The target is a Fido domain-containing protein from a marine sediment metagenome.

Target sequence: MDVNAFVRKEVSNQGFDLNTVVGQERVEWMNQAWGYAVLHADEKPTIHDVLELGWLVERELNSCGFRACNVEVGGRHCPHFSAVDSMMKALFRRMGDLAPLEFYYQFEVIHPFLDGNGRVGKVLLCWLLGTLDDPEMPSDLFGSGVP

The site is mostly helical. One stretch, from N31 to H40, presents the hydrophobic side chains of W34, Y36, V38 and L39, with V3, N4 and the loop residues D42 and D133 nearby. Another presents H48, L51, E52 and W55, followed by a loop carrying S63.

The starting design is a minibinder of 94 residues: FRRSSGASSELNIEDPGKYKEAYRALKRADEEGVWRILEGIPASHILGLLNVFIAIVERALSPNPITPLDDEERDDYEEILAILEALYERVEAR

Backbone model:
Amino acid sequence: MDVNAFVRKEVSNQGFDLNTVVGQERVEWMNQAWGYAVLHADEKPTIHDVLELGWLVERELNSCGFRACNVEVGGRHCPHFSAVDSMMKALFRRMGDLAPLEFYYQFEVIHPFLDGNGRVGKVLLCWLLGTLDDPEMPSDLFGSGVP
Amino acid sequence: FRRSSGASSELNIEDPGKYKEAYRALKRADEEGVWRILEGIPASHILGLLNVFIAIVERALSPNPITPLDDEERDDYEEILAILEALYERVEAR
Repeated sequence: MDVNAFVRKEVSNQGFDLNTVVGQERVEWMNQAWGYAVLHADEKPTIHDVLELGWLVERELNSCGFRACNVEVGGRHCPHFSAVDSMMKALFRRMGDLAPLEFYYQFEVIHPFLDGNGRVGKVLLCWLLGTLDDPEMPSDLFGSGVP
Repeated sequence: FRRSSGASSELNIEDPGKYKEAYRALKRADEEGVWRILEGIPASHILGLLNVFIAIVERALSPNPITPLDDEERDDYEEILAILEALYERVEAR
């Protein structure tokens, strides 16, 4: 799939109206996150890279890094915010033992940001798969690709 | 820093090696090297890449960076940001 089409589809799936200034801004922000991943793709992503990607897709909500409050996705309680840092460290230690799609699903279960988790997760998936130039939309873990 | 208002920018990754080469030249503060690598690309694609570089540098210089900078590193990043602003204006001028 074309990268620009993939990004627009993901931003639209997040509930943004691409005909609005806000929707256009979110497309530009995700394009910048994608560009970041392309620049660093010779190496595996690190937690530092995840924090950068989080800010790149959501400048204000993710400006301080991982979430500091609890969230729900489709009525499911995500892990307590105080556990996010340790869960992310544990996940990244297992990166070499997980298929890229399994890593992506575990990232989305943790849901480490206030917003943009779906966008960051898809950048990470395509980075790990080596498909940043020809992405495919993964199967929806939570039924809709909600952030 | 001013972003191009109303101007469209596009991510183009047909040649990711060129983007990486431009980024390495930028980190050396080589403005003409960056321009030489990018000048043959459509303006919207150049702006798209410059916006990626600007976002990275602005985060590094922000009050809340992931990796705090010492004074020398901060001066280096400020020089890089000035180069990016100059390149951005140069693209808009053509």

Each variant applies one or two swaps to the running best, which at first is this design. All structures and binding effects here are computed, and only experiments could confirm them.

## Variant 1: positions 3 and 55

The swaps are R to H at position 3, a loop residue with no lasting target contact, and A to L at position 55, where the binder's third helix rests against target Q32. With both in place, the binder is predicted to underperform the running best by a wide margin.

No reliable bound arrangement emerges. Leucine may be too bulky for the space alanine occupies, although the effects of the two swaps cannot be separated.

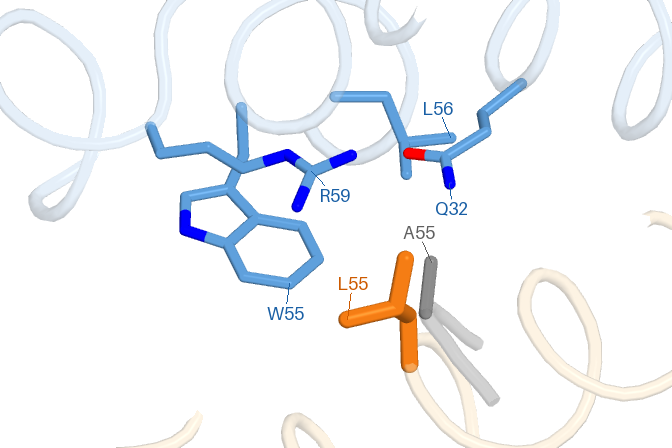
A to L at position 55 is shown with target Q32, W55, L56 and R59, with the old side chain gray, the new one orange and the target's residues blue. Dashes in these pictures mark polar contacts in a single prediction; the description keeps to bonds found in a majority of the models.

## Variant 2: position 52

The swap is V to G at position 52, in the third helix, where valine contacts target Q32 and G35. As for this swap, the modelled binder ends up binding much worse.

Its placement on the target becomes uncertain. Glycine removes the packing side chain and tends to destabilize helices, and either effect could explain the loss.

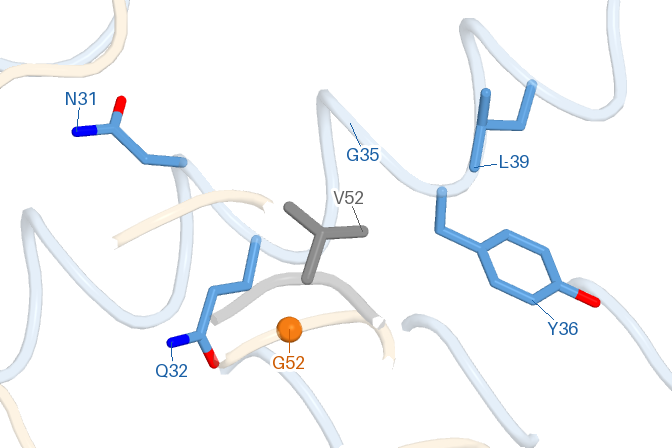
V to G at position 52 is shown with target N31, Q32, G35, Y36 and L39.

## Variant 3: position 13

The swap is I to L at position 13, a loop residue lying against target V3, V38 and D133. Set against the running best, the variant is predicted to bind tighter, and it is carried forward.

Leucine touches the same residues, so the contacts alone do not explain the gain. It branches farther from the backbone than isoleucine, which may fit the target's valines more comfortably.

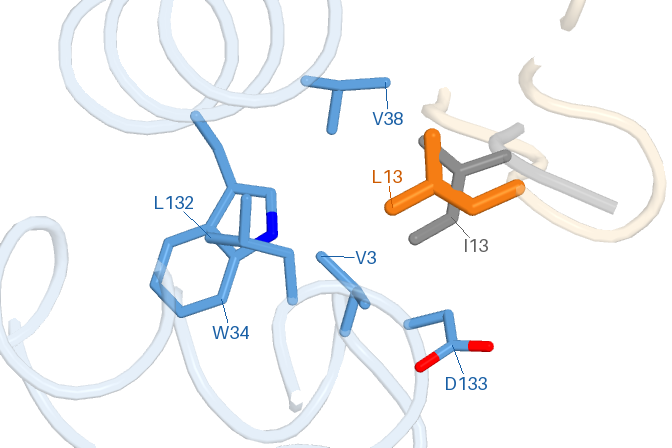
I to L at position 13 is shown among target V3, W34, V38, L132 and D133.

## Variant 4: positions 10 and 55

This variant combines E to R at position 10, a loop residue grazing target N4, with A to D at position 55, which rests on target Q32. In this variant, predicted recognition of the target is far poorer than in the running best.

The complex cannot be modelled with confidence. Aspartate is a poor helix former and may force a charge into a tight space. Both replacements of binder A55 suggest a need for a small side chain, but neither is tested alone.

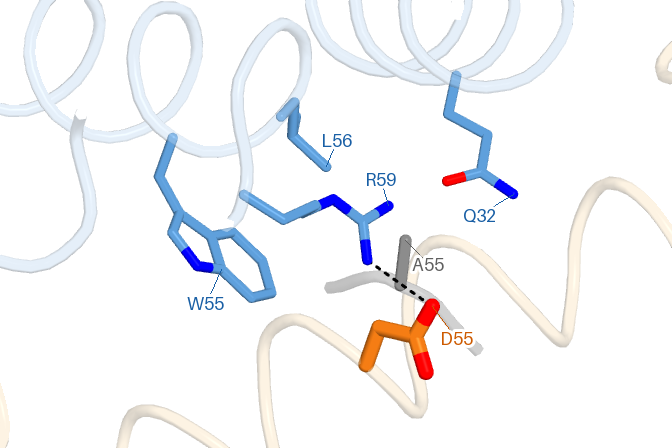
A to D at position 55 is shown with target Q32, W55, L56 and R59.

## Variant 5: positions 51 and 54

Both swaps lie in the third helix: N to D at position 51, which brushes target Q32, and I to A at position 54, which has no persistent target contact. The computed binding outcome, compared with the running best, is a gain, and both swaps are kept.

Binder D51 still only brushes Q32, and A54 stays off the target, but binder E58 now packs against target W55. Alanine favors helices, so the helix may settle differently, though neither swap can be credited individually.

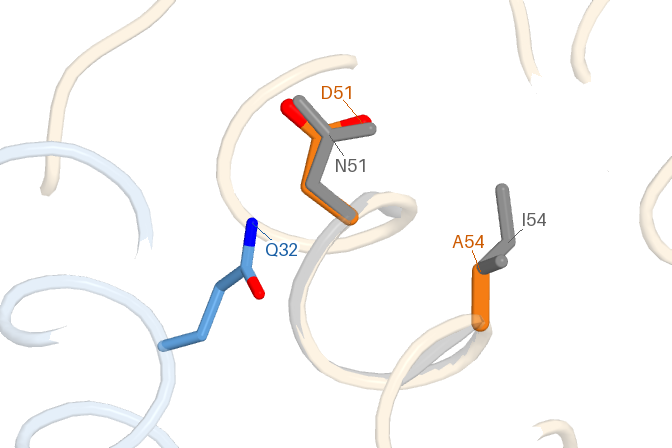
N to D at position 51 and I to A at position 54 are shown with target Q32.

## Variant 6: position 66

The swap is I to V at position 66, a loop residue nestled against target H48, L51 and E52. In silico, the variant's affinity improves over the running best, which it now replaces.

Valine keeps the same partners, while binder R59 and N64 lose their hydrogen bonds to the backbone of target S63. The smaller hydrophobic side chain may seat the loop better, and those bonds appear dispensable.

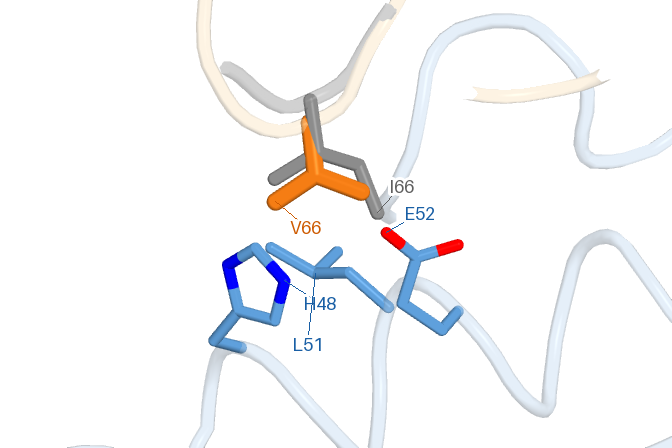
I to V at position 66 is shown against target H48, L51 and E52.

## Variant 7: position 24

The swap is R to A at position 24, in the first helix, where arginine only just reaches target D42. With alanine in place, the binder is predicted to roughly match the running best, so the swap is not kept.

The contact disappears. Despite their opposite charges, this loosely touching pair probably contributes little.

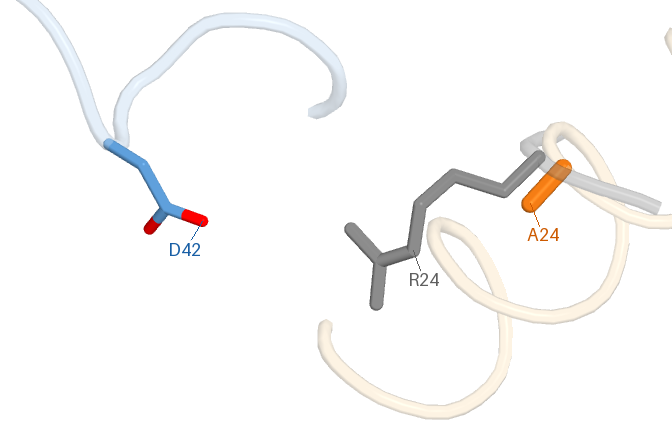
R to A at position 24 is shown near target D42.

## Variant 8: positions 10 and 13

E to V at position 10 changes the residue grazing target N4, while L to I at position 13 restores the original residue against target V3, V38 and D133. As for this pair, the modelled binder ends up binding about as well as before, and the running best keeps E10 and L13.

Contacts at both positions are unchanged. Leucine's earlier advantage may depend on context, or valine may offset its removal.

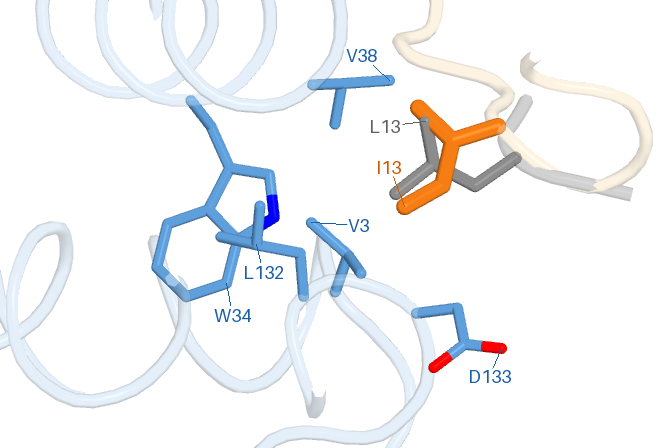
L to I at position 13 is shown among target V3, W34, V38, L132 and D133.

## Variant 9: position 53

The swap is F to E at position 53, in the third helix, where the aromatic ring lies on target L39. Versus the running best, the variant is expected to bind far more weakly.

Glutamate hardly reaches L39. Binder K20, A55 and V66 also lose packing on target L39, Q32 and E52, respectively. New contacts, including hydrogen bonds to target N4 and S63, do not compensate. The likely cause is that a charged group replaces the hydrophobic cover over a leucine.

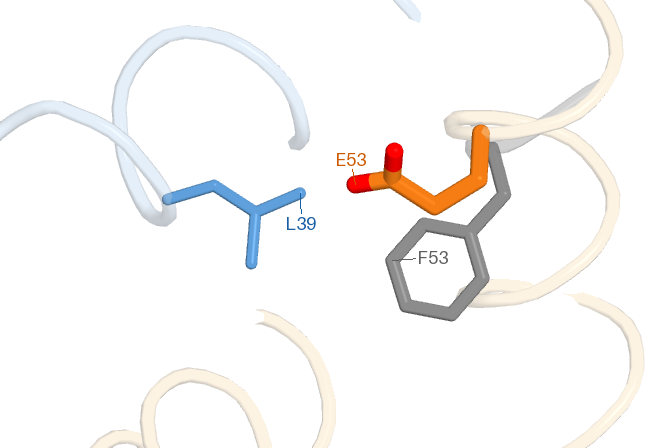
F to E at position 53 is shown beside target L39.

## Variant 10: position 6

The swap is G to S at position 6, a loop residue with no stable hold on the target. In this variant, computed recognition is about equal to that of the running best, which stays unchanged.

Serine finds no partner either, suggesting that this position lies outside the interface.

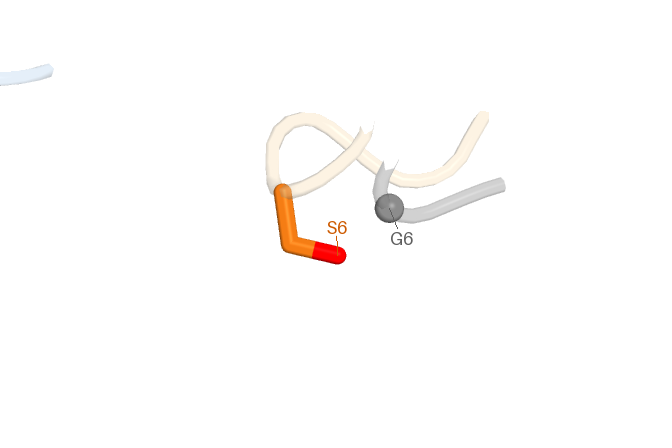
G to S at position 6 is shown, with no target residue close enough to draw.

## Variant 11: position 16

The swap is P to M at position 16, in the first helix, where proline lightly touches target V38. The predicted outcome, relative to the running best, is a wash, and proline stays.

Methionine packs against target V38 and D133, and binder V52 regains target Q32. However, binder K20 comes off target L39 and binder A55 comes off Q32, so the changes may cancel.

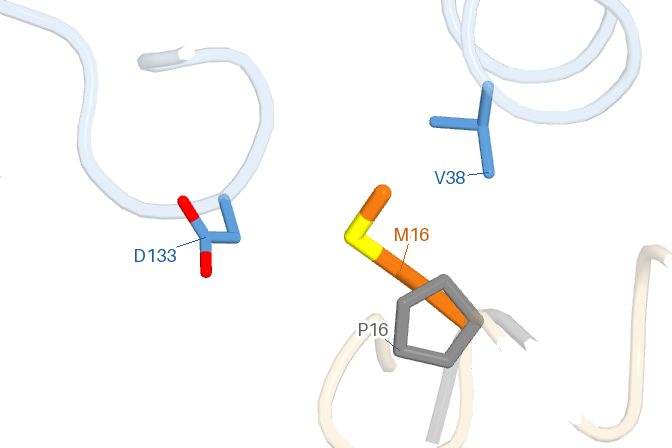
P to M at position 16 is shown with target V38 and D133.

## Variant 12: positions 6 and 19

G to S at position 6, away from the target, returns alongside Y to L at position 19, a first-helix residue skimming target L39. In silico, affinity is on par with the running best, and neither swap is adopted.

Serine again makes no steady contact. Leucine packs against target V38 and L39, and binder R59 recovers its hydrogen bond to target S63. Meanwhile, binder L13 and K20 lose packing on target D133 and D42, respectively, which plausibly offsets the additions.

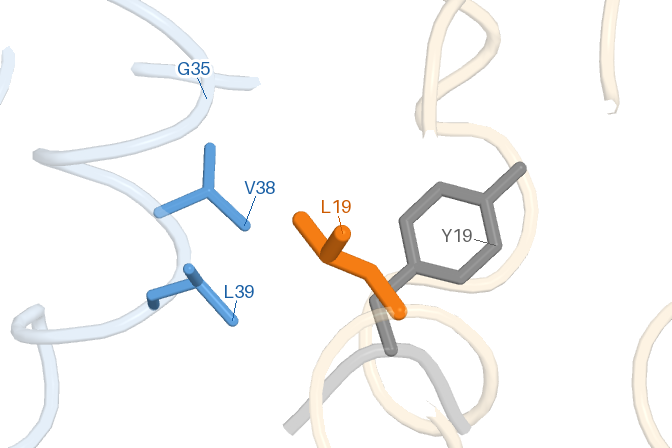
Y to L at position 19 is shown with target G35, V38 and L39.

## Variant 13: position 59

The swap is R to W at position 59, in the third helix, where arginine lies against target W55. With tryptophan in place, the binder is predicted to fall far short of the running best.

Tryptophan contacts both E52 and W55 of the target, and packing shifts elsewhere. Binder L11 trades target N31 for G35, binder T67 replaces V66 against target H48, and binder K20 loses packing on target D42. The rigid, bulky ring may nudge the whole binder out of position, and it also removes a positive charge near target E52.

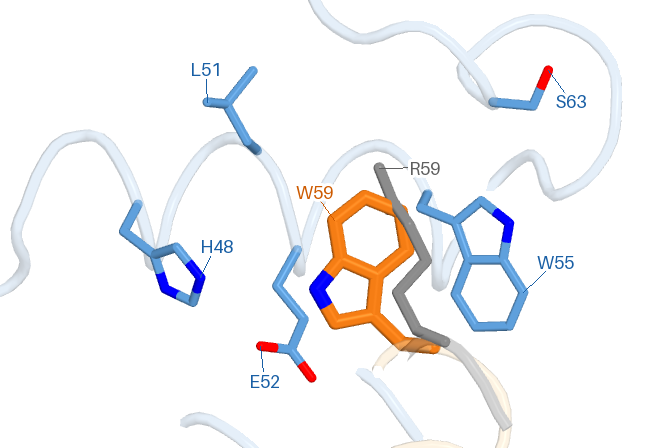
R to W at position 59 is shown with target H48, L51, E52, W55 and S63.

## Variant 14: positions 9 and 38

The swaps are S to A at position 9, in a loop, and L to I at position 38, in the second helix. Neither original residue consistently touches the target. The modelled binder ends up binding about as well as before, and the running best stands.

The new residues also stay clear of the target, which probably explains why these conservative swaps matter little.

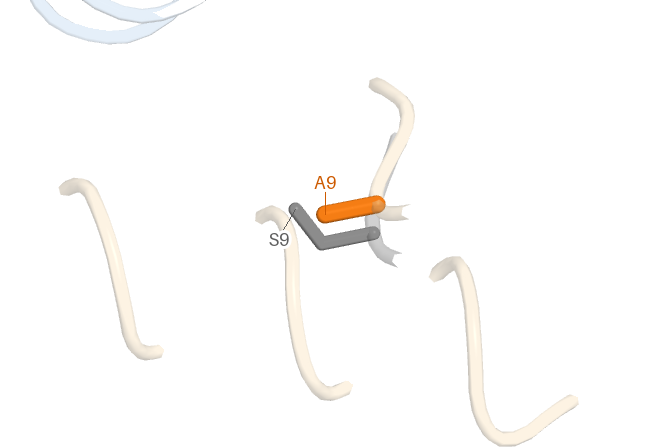
S to A at position 9 is shown, with no target residue near enough to appear.

## Variant 15: positions 10 and 19

The swaps are E to H at position 10 and Y to V at position 19, whose original residues graze target N4 and L39, respectively. The variant and the running best are predicted to bind about the same, so neither swap is kept.

Histidine packs against N4 and hydrogen-bonds to it, while valine still only grazes L39. Binder R59 gains a salt bridge to target E52, but binder L13 and K20 lose packing on target D133 and D42. Gains and losses may again balance.

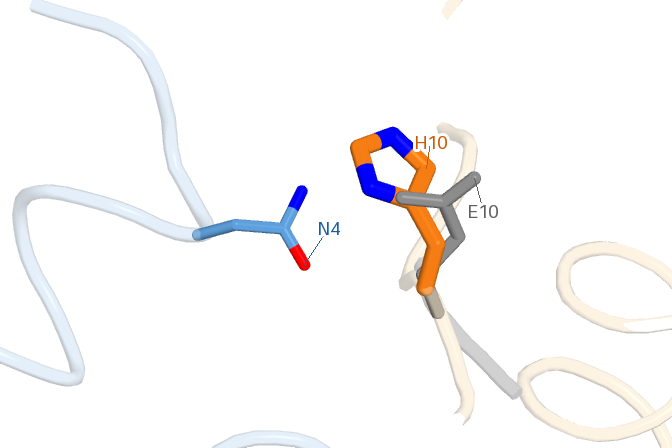
E to H at position 10 is shown beside target N4.

## The final design and its interface

The overall best is variant 6: FRRSSGASSELNLEDPGKYKEAYRALKRADEEGVWRILEGIPASHILGLLDVFAAIVERALSPNPVTPLDDEERDDYEEILAILEALYERVEAR

It carries I to L at position 13, N to D at position 51, I to A at position 54 and I to V at position 66. It is predicted to bind far better than the starting design, with a confidently modelled interface.

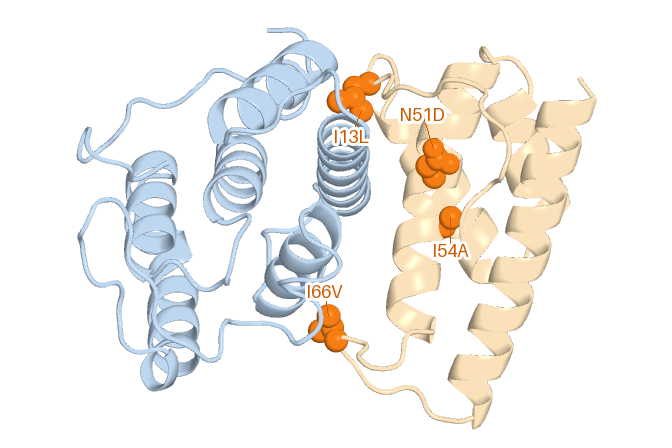
The final complex shows the target in pale blue and the binder in pale orange, with side chains that differ from the start as orange spheres.

The predictions favor hydrophobic cover for the target's helices. Binder F53, Y23 and K20 surround target L39, with K20 also forming a salt bridge to target D42. Binder V52, A55 and I56 meet target G35, Q32 and Y36, while the long, charged side chains of binder E58 and R59 lie against target W55. Binder L11 packs on target N31 and W34, and its backbone hydrogen-bonds to target N4. Of these binder residues, only V52, F53, A55 and R59 are probed by swaps.

In the binder's loops, the predictions favor aliphatic side chains of particular shapes: valine at position 66, next to a hydrogen bond from T67 to target H48, and, less certainly, leucine at position 13. Extra contacts from positions 10, 16 and 19 bring no net predicted benefit. The choices to avoid are glycine at position 52, glutamate at 53, tryptophan at 59 and, judging only from paired swaps, a bulky or acidic residue at 55.